Engineer: The target is an RNA polymerase sigma-70 region 2 domain-containing protein from Planctomycetia.

Target sequence: MPKTPGSLLDRLREQPNPHDWQQFVKLFSPILFRWVRRFGVAENDVEDVLQELFILLFKRLASFVVDPNKSFHAWLWTVTRNFVYDWQERTRPPLPAEFLEQLAAPDEVSAEESREFARILVERGLAIIQNDFQPNTWAVFLAVAIEKRSGAEVARQYHMTANAVYLTYSRVLYRLRTELTGFWE

Starting minibinder: LKELIEQGKQIENSPNPKADFDDFMRDVIDYNEEHPDDDDDDDEEFLELLEELISLFSRLWMILYLGISN

The predicted pose of the binder on its target:
């Protein structure tokens, strides 16, 4: 009896492995790069900070528990913000408190940041799962999802039924949702 | 097919929209898998209903996972 593939988060928590970690790093690097820069880390230091941050995240992901009142996004934001503040205290002279308050990142994620997080998560998540699909299957998905073409038009081009085109579309979106389970909150 | 569409219309206002949408996505995929080669079905009403179902699927997916709402 075949088992349904687990989400990336579930696999990292239960059976961590280098491939899934590489996918996690690819998924979150663009987001964390932007956040670390926003928190005041100079561009020349960002790669070192990200490397240390991913090491921390590797240790902390196994213990991450979904809280109905807290999301993975909010947790990641908080862990990143606190890590950067601690890193800055270790590596830079203290700044005046007034100046630090002007640079301090918000304690909570804004609505704009939540939308940007979701958009990047989808974009990067599609790149991660793309390799699980045949090239023609992926082309059909893109034709419907990105080019907004009707199932009938795409079906004619690829010599499929409209139902088969929409099966492809639905499966890719479901696979994306499944892969990223736990990260959407 | 019409039943699936009605199921989907109720999700946005349900007590747990993400859980209901997860069930909906599985039901849509199960329906499509039962008809993987409906290649000779040129029924215009069937195509219109299928398009409505997928449009609803897409809209709910974007609302619930991208936070894009009208």
């Amino acid at each position: 009896m075949p088992k349904t593939p687990g989400s990336l988060l579930d696999r990292l928590r239960e059976q961590p492995n280098p491939h899934d970690w590489q996918q996690f790093v690819k998924l979150f690097s663009p987001i964390l790069f932007r956040w670390v820069r926003r928190f005041g880390v100079a561009e020349n230091d960002v790669e070192d900070v990200l490397q240390e941050l991913f090491i921390l995240l590797f240790k902390r992901l196994a213990s991450f528990v979904v809280d109905p009142n807290k999301s993975f996004h909010a947790w990641l934001w908080t862990v990143t913000r606190n890590f950067v503040y601690d890193w800055q205290e270790r590596t830079r002279p203290p700044l005046p408190a007034e100046f630090l308050e002007q640079l301090a990142a918000p304690d909570e994620v804004s609505a704009e940041e939540s939308r940007e997080f979701a958009r990047i998560l989808v974009e990067r998540g599609l790149a991660i799962i793309q390799n699980d699909f045949q090239p023609n299957t992926w082309a059909v998905f893109l034709a419907v999802a990105i080019e907004k073409r009707s199932g009938a038009e795409v079906a004619r081009q690829y010599h499929m039924t409209a139902n088969a085109v929409y099966l492809t579309y639905s499966r890719v979106l479901y696979r994306l949702r499944t892969e990223l389970t736990g990260f959407w909150e | 097919l019409k039943e699936l569409i009605e199921q989907g219309k109720q999700i946005e206002n349900s007590p747990n929209p993400k859980a209901d949408f997860d069930d909906f996505m599985r039901d849509v995929i199960d329906y499509n898998e039962e008809h993987p080669d409906d290649d000779d079905d040129d029924d215009e009403e069937f195509l219109e209903l299928l398009e409505e179902l997928i449009s609803l699927f897409s809209r709910l997916w974007m609302i619930l996972y991208l936070g894009i709402s009208n």

All structures and binding outcomes here are computed, not measured.

The first trial is E51V. What happens when the binder gives up Glu51, which hydrogen-bonds to and lies against target Tyr166?

Analyst: The variant comes out far behind in the prediction, with no reliable placement on the target. Valine cannot make that hydrogen bond and suits helices less well, and either could matter.

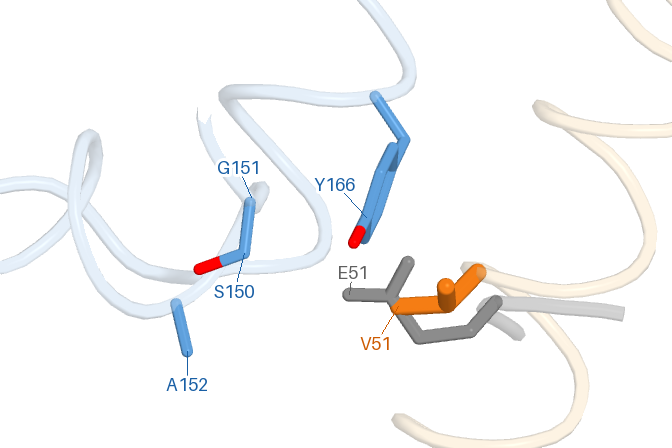
E51V near target Tyr166, with the old side chain gray, the new one orange and target residues blue. Throughout, dashed lines are the polar contacts of just the one model drawn; the text goes by what most predictions agree on, which may be fewer bonds.

Engineer: What about E33K/D37Y/E51D? Binder Glu33 touches target Leu167 and forms a salt bridge with Arg171, Asp37 has no lasting contact, and Glu51 meets Tyr166.

Analyst: The modelled interaction gets much weaker, and the binding geometry is uncertain. Lysine may repel Arg171, and aspartate may fall short of Tyr166, but the effects cannot be separated.

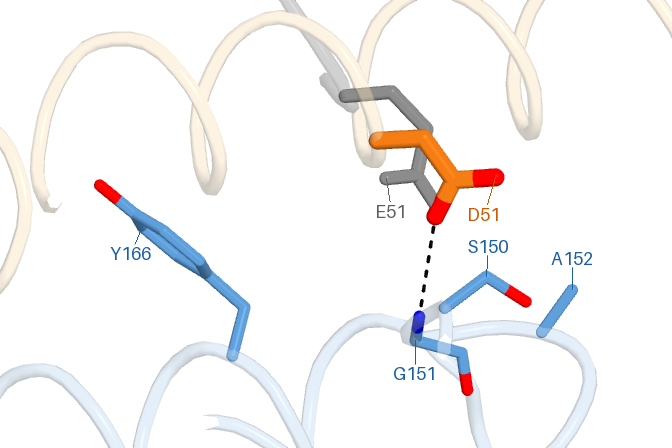
E51D near target Gly151 and Tyr166.

Engineer: Take I29H/N32L/Y65Q. Binder Ile29 rests on target Ser170, Arg171 and Tyr174. Asn32 touches Asn163 and Leu167, with a backbone hydrogen bond to the former. Tyr65 hydrogen-bonds to Arg177 and lies against it and Trp184.

Analyst: This is computed to be unfavorable, with no dependable docking. Making two packing side chains more polar could be responsible, as could replacing Asn32.

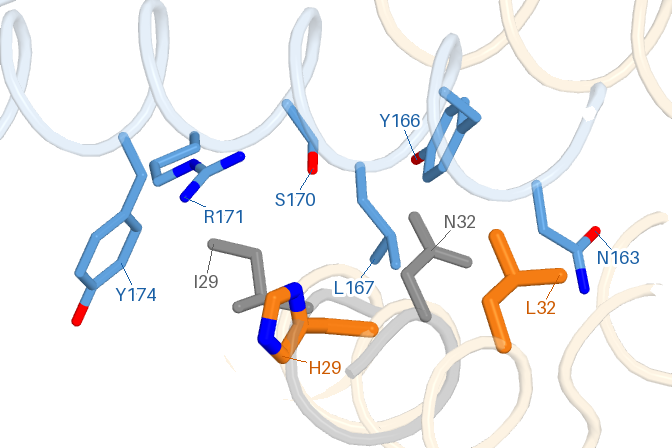
N32L and I29H near target Asn163, Leu167, Ser170, Arg171 and Tyr174.

Engineer: And D37Y alone, at that uncommitted binder loop position?

Analyst: The prediction is essentially unchanged, so the parent stays. Tyr37 only grazes target Thr161, while binder Arg26 loses its hydrogen bond to Tyr174. This substitution probably wasn't what hurt the earlier combination.

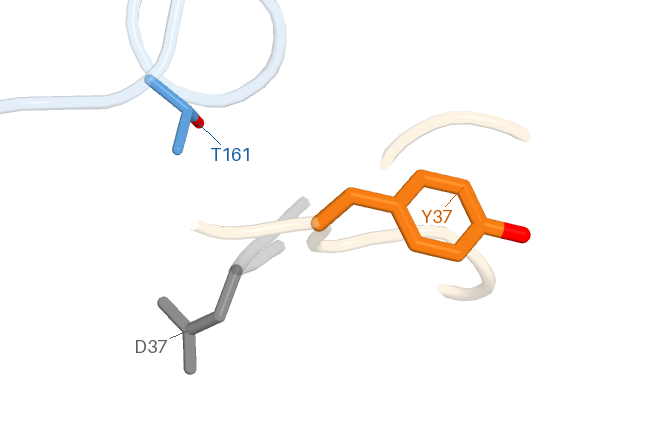
D37Y beside target Thr161.

Engineer: How does K18R/I54M fare? Binder Lys18 brushes target Trp184, and Ile54 sits against Tyr166 and Tyr169.

Analyst: It comes out ahead in the prediction and becomes the parent. Arg18 lightly contacts Trp184 and Glu185, and Met54 keeps both tyrosines. Binder Phe57 gains contact with Tyr169, while Asp39 leaves Thr161. Flexible methionine may fit the rings better, though arginine could also contribute.

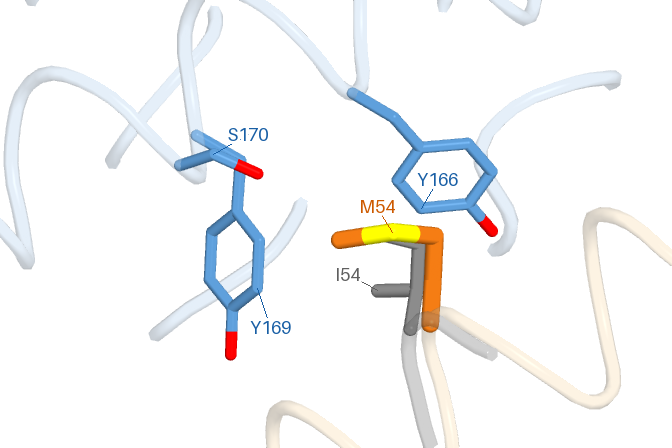
I54M with target Tyr166, Tyr169 and Ser170.

Engineer: Consider R18V/W61D. Binder Arg18 has those light contacts, and Trp61 nestles against target Val122, Leu173 and Leu176.

Analyst: The pair is predicted to destabilize the complex severely, leaving no trustworthy arrangement. A small charged residue replacing a large ring on a hydrophobic patch is the likelier cause, though it isn't isolated.

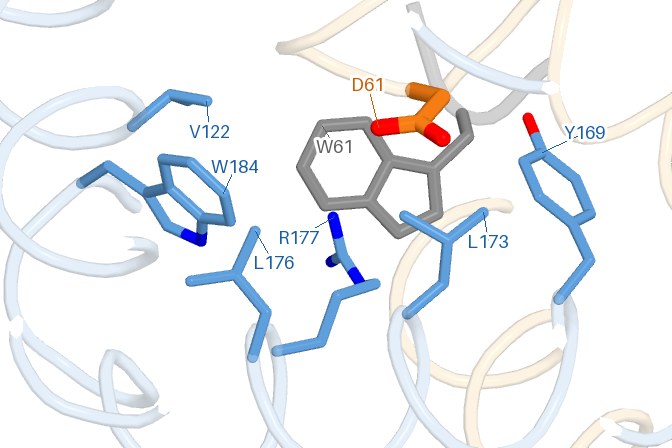
W61D among target Val122, Leu173, Leu176 and Trp184.

Engineer: What of R18M/Y65E, changing the binder's Arg18 and the tyrosine that meets target Arg177 and Trp184?

Analyst: It is predicted to diminish binding sharply, and the binder's position is unresolved. Glutamate could in principle pair with Arg177, but it lacks the ring's broad surface. Losing Arg18 may also count.

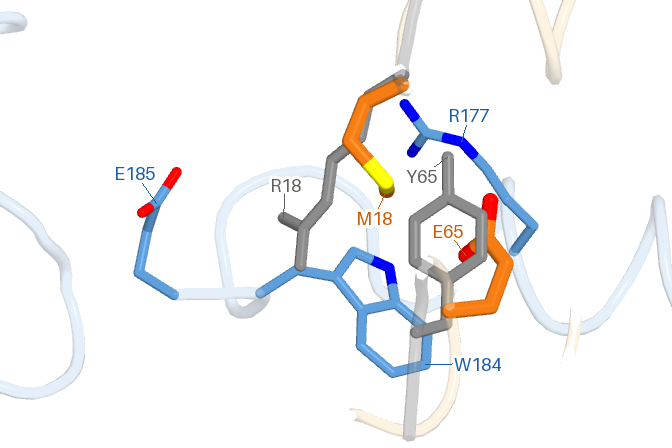
Y65E and R18M, laid onto the parent's pose, near target Arg177, Trp184 and Glu185.

Engineer: Next is F57I/L66E. Binder Phe57 covers target Tyr169, Ser170 and Leu173, and Leu66 touches Val122.

Analyst: The modelled interaction weakens greatly. Ile57 retains only Tyr169, and Glu66 puts a charge against nonpolar Val122. Both plausibly erode hydrophobic packing, even though binder Trp61 picks up Arg177 and Trp184.

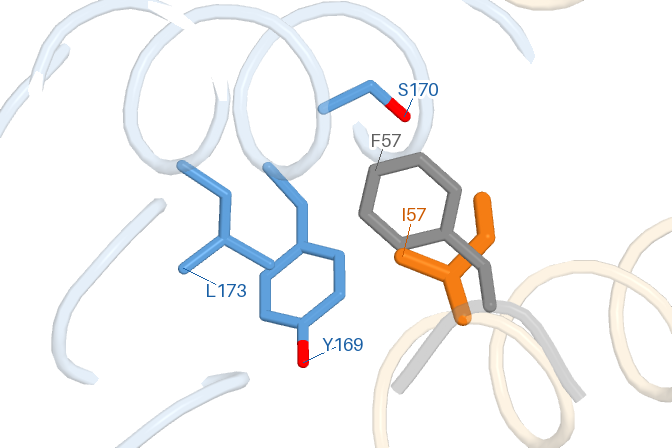
F57I near target Tyr169, Ser170 and Leu173.

Engineer: And I29T/E33K? Binder Ile29 spans target Ser170, Arg171 and Tyr174, while Glu33 touches Leu167 and pairs with Arg171.

Analyst: That falls behind in the prediction. Thr29 hydrogen-bonds to Ser170 but gives up isoleucine's packing. Lys33 keeps Leu167 without the salt bridge, and binder Asn32 lets go of Asn163. One new hydrogen bond apparently cannot repay those losses.

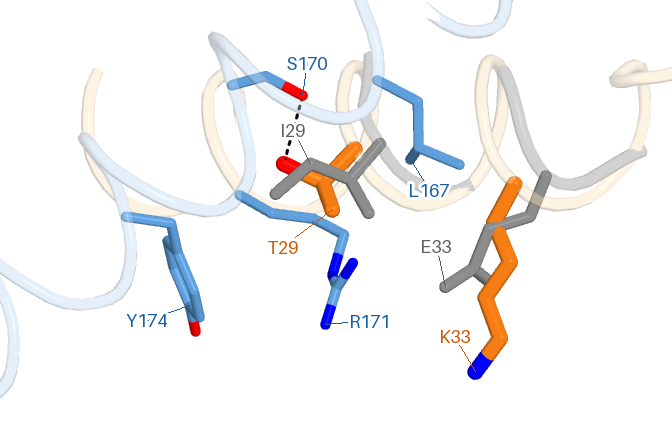
I29T and E33K facing target Leu167, Ser170, Arg171 and Tyr174.

Engineer: What does F46Y do? Binder Phe46 makes no consistent contact with the target.

Analyst: It is predicted to stabilize the complex and is carried forward. Tyr46 lies against target Asn163 and hydrogen-bonds to it, while binder Asn32 trades its backbone bond and packing there for a side-chain bond. The added hydroxyl likely gives the ring a polar partner.

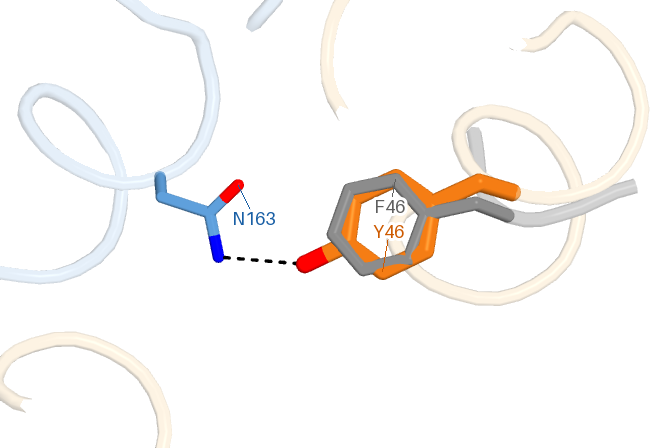
F46Y beside target Asn163.

Engineer: How about E33I/E51V? Binder Glu33 meets target Leu167 and Arg171, and Glu51 now hydrogen-bonds to both Tyr166 and the Gly151 backbone.

Analyst: The computed effect is unfavorable. Ile33 keeps only Leu167, and Val51 scarcely reaches Tyr166. Binder Asp37 gains a hydrogen bond to Thr161, but the glutamates' polar links seem to be worth more.

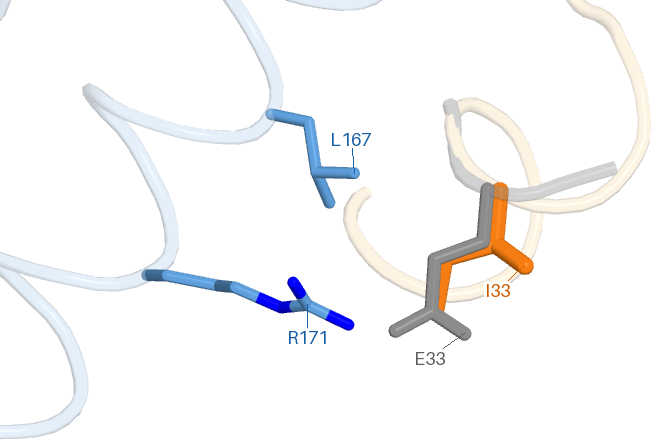
E33I near target Leu167 and Arg171.

Engineer: Now R26I/S58E/M62A. Binder Arg26 lies against and hydrogen-bonds to target Tyr174, Ser58 hydrogen-bonds to Tyr169, and Met62 skims Lys148.

Analyst: Together they are predicted to boost binding, giving a new parent. Ile26 keeps the packing on Tyr174, Glu58 forms a salt bridge with Lys148, and Ala62 has no stable contact. The charge pair may outweigh the two lost hydrogen bonds, but no substitution can be credited alone.

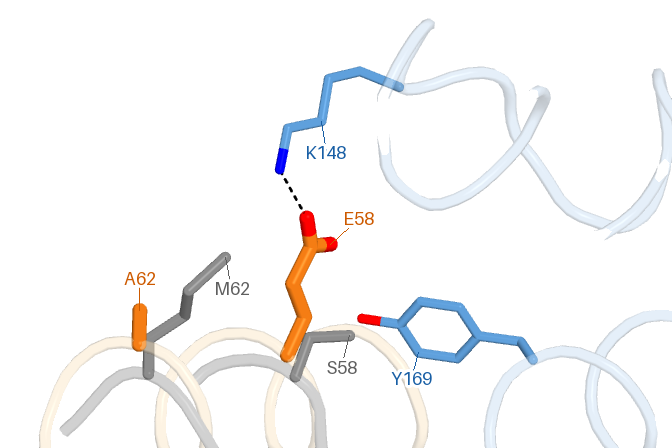
S58E and M62A near target Lys148 and Tyr169.

Engineer: What about I26V, shortening the binder side chain on target Tyr174?

Analyst: The modelled interaction holds about level, and the parent keeps isoleucine. Valine still reaches Tyr174, so the extra carbon appears to matter little.

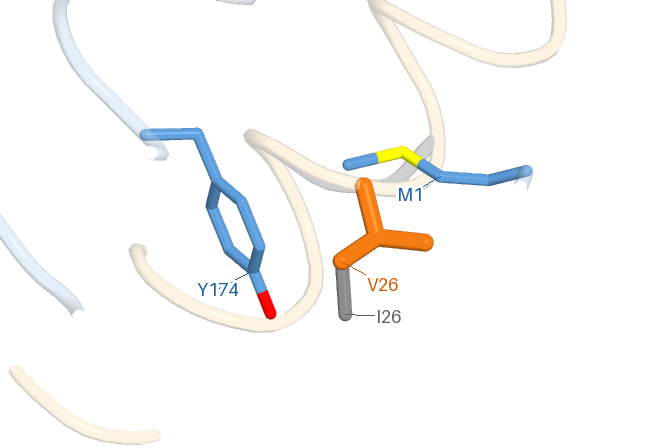
I26V with target Tyr174 and Met1.

Engineer: Take R18K/Y46F/F57E. Binder Arg18 now forms a salt bridge with target Glu185, Tyr46 bonds to Asn163, and Phe57 rests on Tyr169 and Ser170.

Analyst: This lands far behind in the prediction. Lys18 preserves the salt bridge, but Phe46 loses Asn163. Glu57 touches Tyr169, Ser170 and Leu173 and hydrogen-bonds to Ser170. Burying its charge is probably costly, on top of giving up the tyrosine hydroxyl.

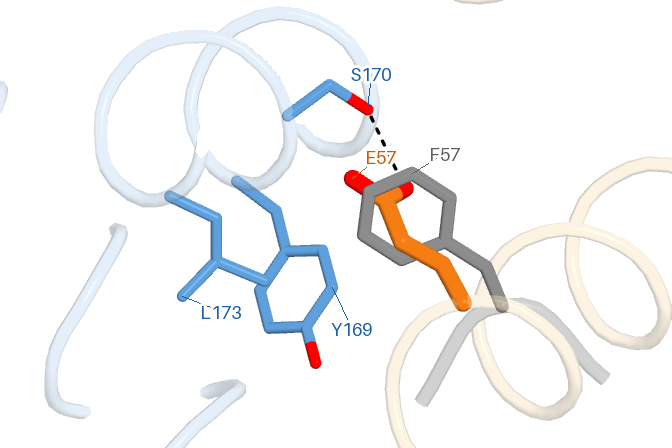
F57E against target Tyr169, Ser170 and Leu173.

Engineer: And D22I/I29W/M54R? Binder Asp22 forms a salt bridge with target Arg177, Ile29 contacts Ser170, Arg171 and Tyr174, and Met54 meets Tyr166 and Tyr169.

Analyst: The set is computed to be strongly unfavorable, with no credible bound arrangement. A lost charge pair, crowding by tryptophan or a charge against the tyrosines could each contribute.

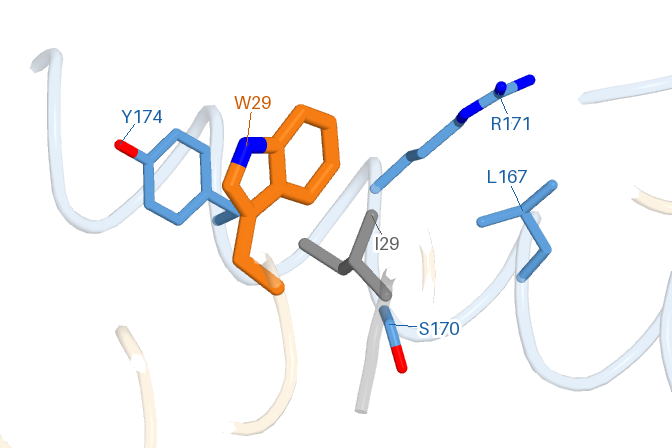
I29W near target Leu167, Ser170, Arg171 and Tyr174.

Engineer: Which design is best overall?

Analyst: The one carrying K18R/R26I/F46Y/I54M/S58E/M62A. It comes out far ahead of the start in the prediction, with a confidently modelled interface.

Its sequence: LKELIEQGKQIENSPNPRADFDDFMIDVIDYNEEHPDDDDDDDEEYLELLEELMSLFERLWAILYLGISN

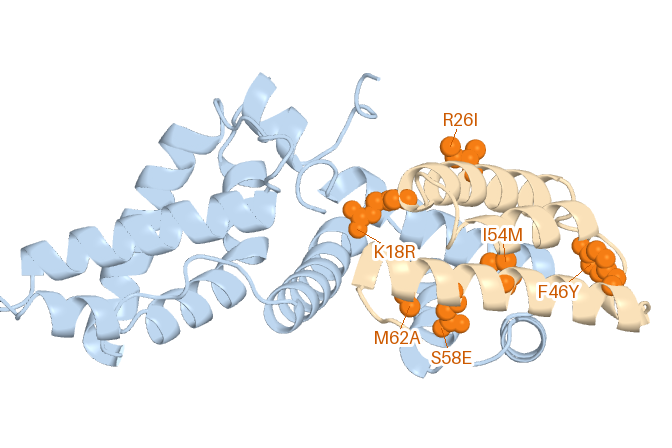
The final complex, with the target pale blue, the binder pale orange and side chains that differ from the start as orange spheres.

Engineer: What does this target want from a binder?

Analyst: The predictions favor two binder helices laying nonpolar side chains along the target's helix from Ala162 to Arg177. That means aliphatic residues at binder positions 25, 29, 50 and 54, aromatic Phe57, Trp61 and Tyr65, and Leu66 against target Val122. Position 26 takes isoleucine or valine.

Around that core they favor matched polar partners: binder Asn32 and Tyr46 for target Asn163, Glu51 for Tyr166, and Arg18 for Glu185. Acidic residues at binder positions 22, 33 and 58 pair with target Arg177, Arg171 and Lys148.

They argue against charges at binder positions 54, 57, 61, 65 and 66, polar or oversized replacements for Ile29, and giving up Glu33 or Glu51. Most of these warnings come from combined substitutions. Only E51V is computed to be unfavorable on its own.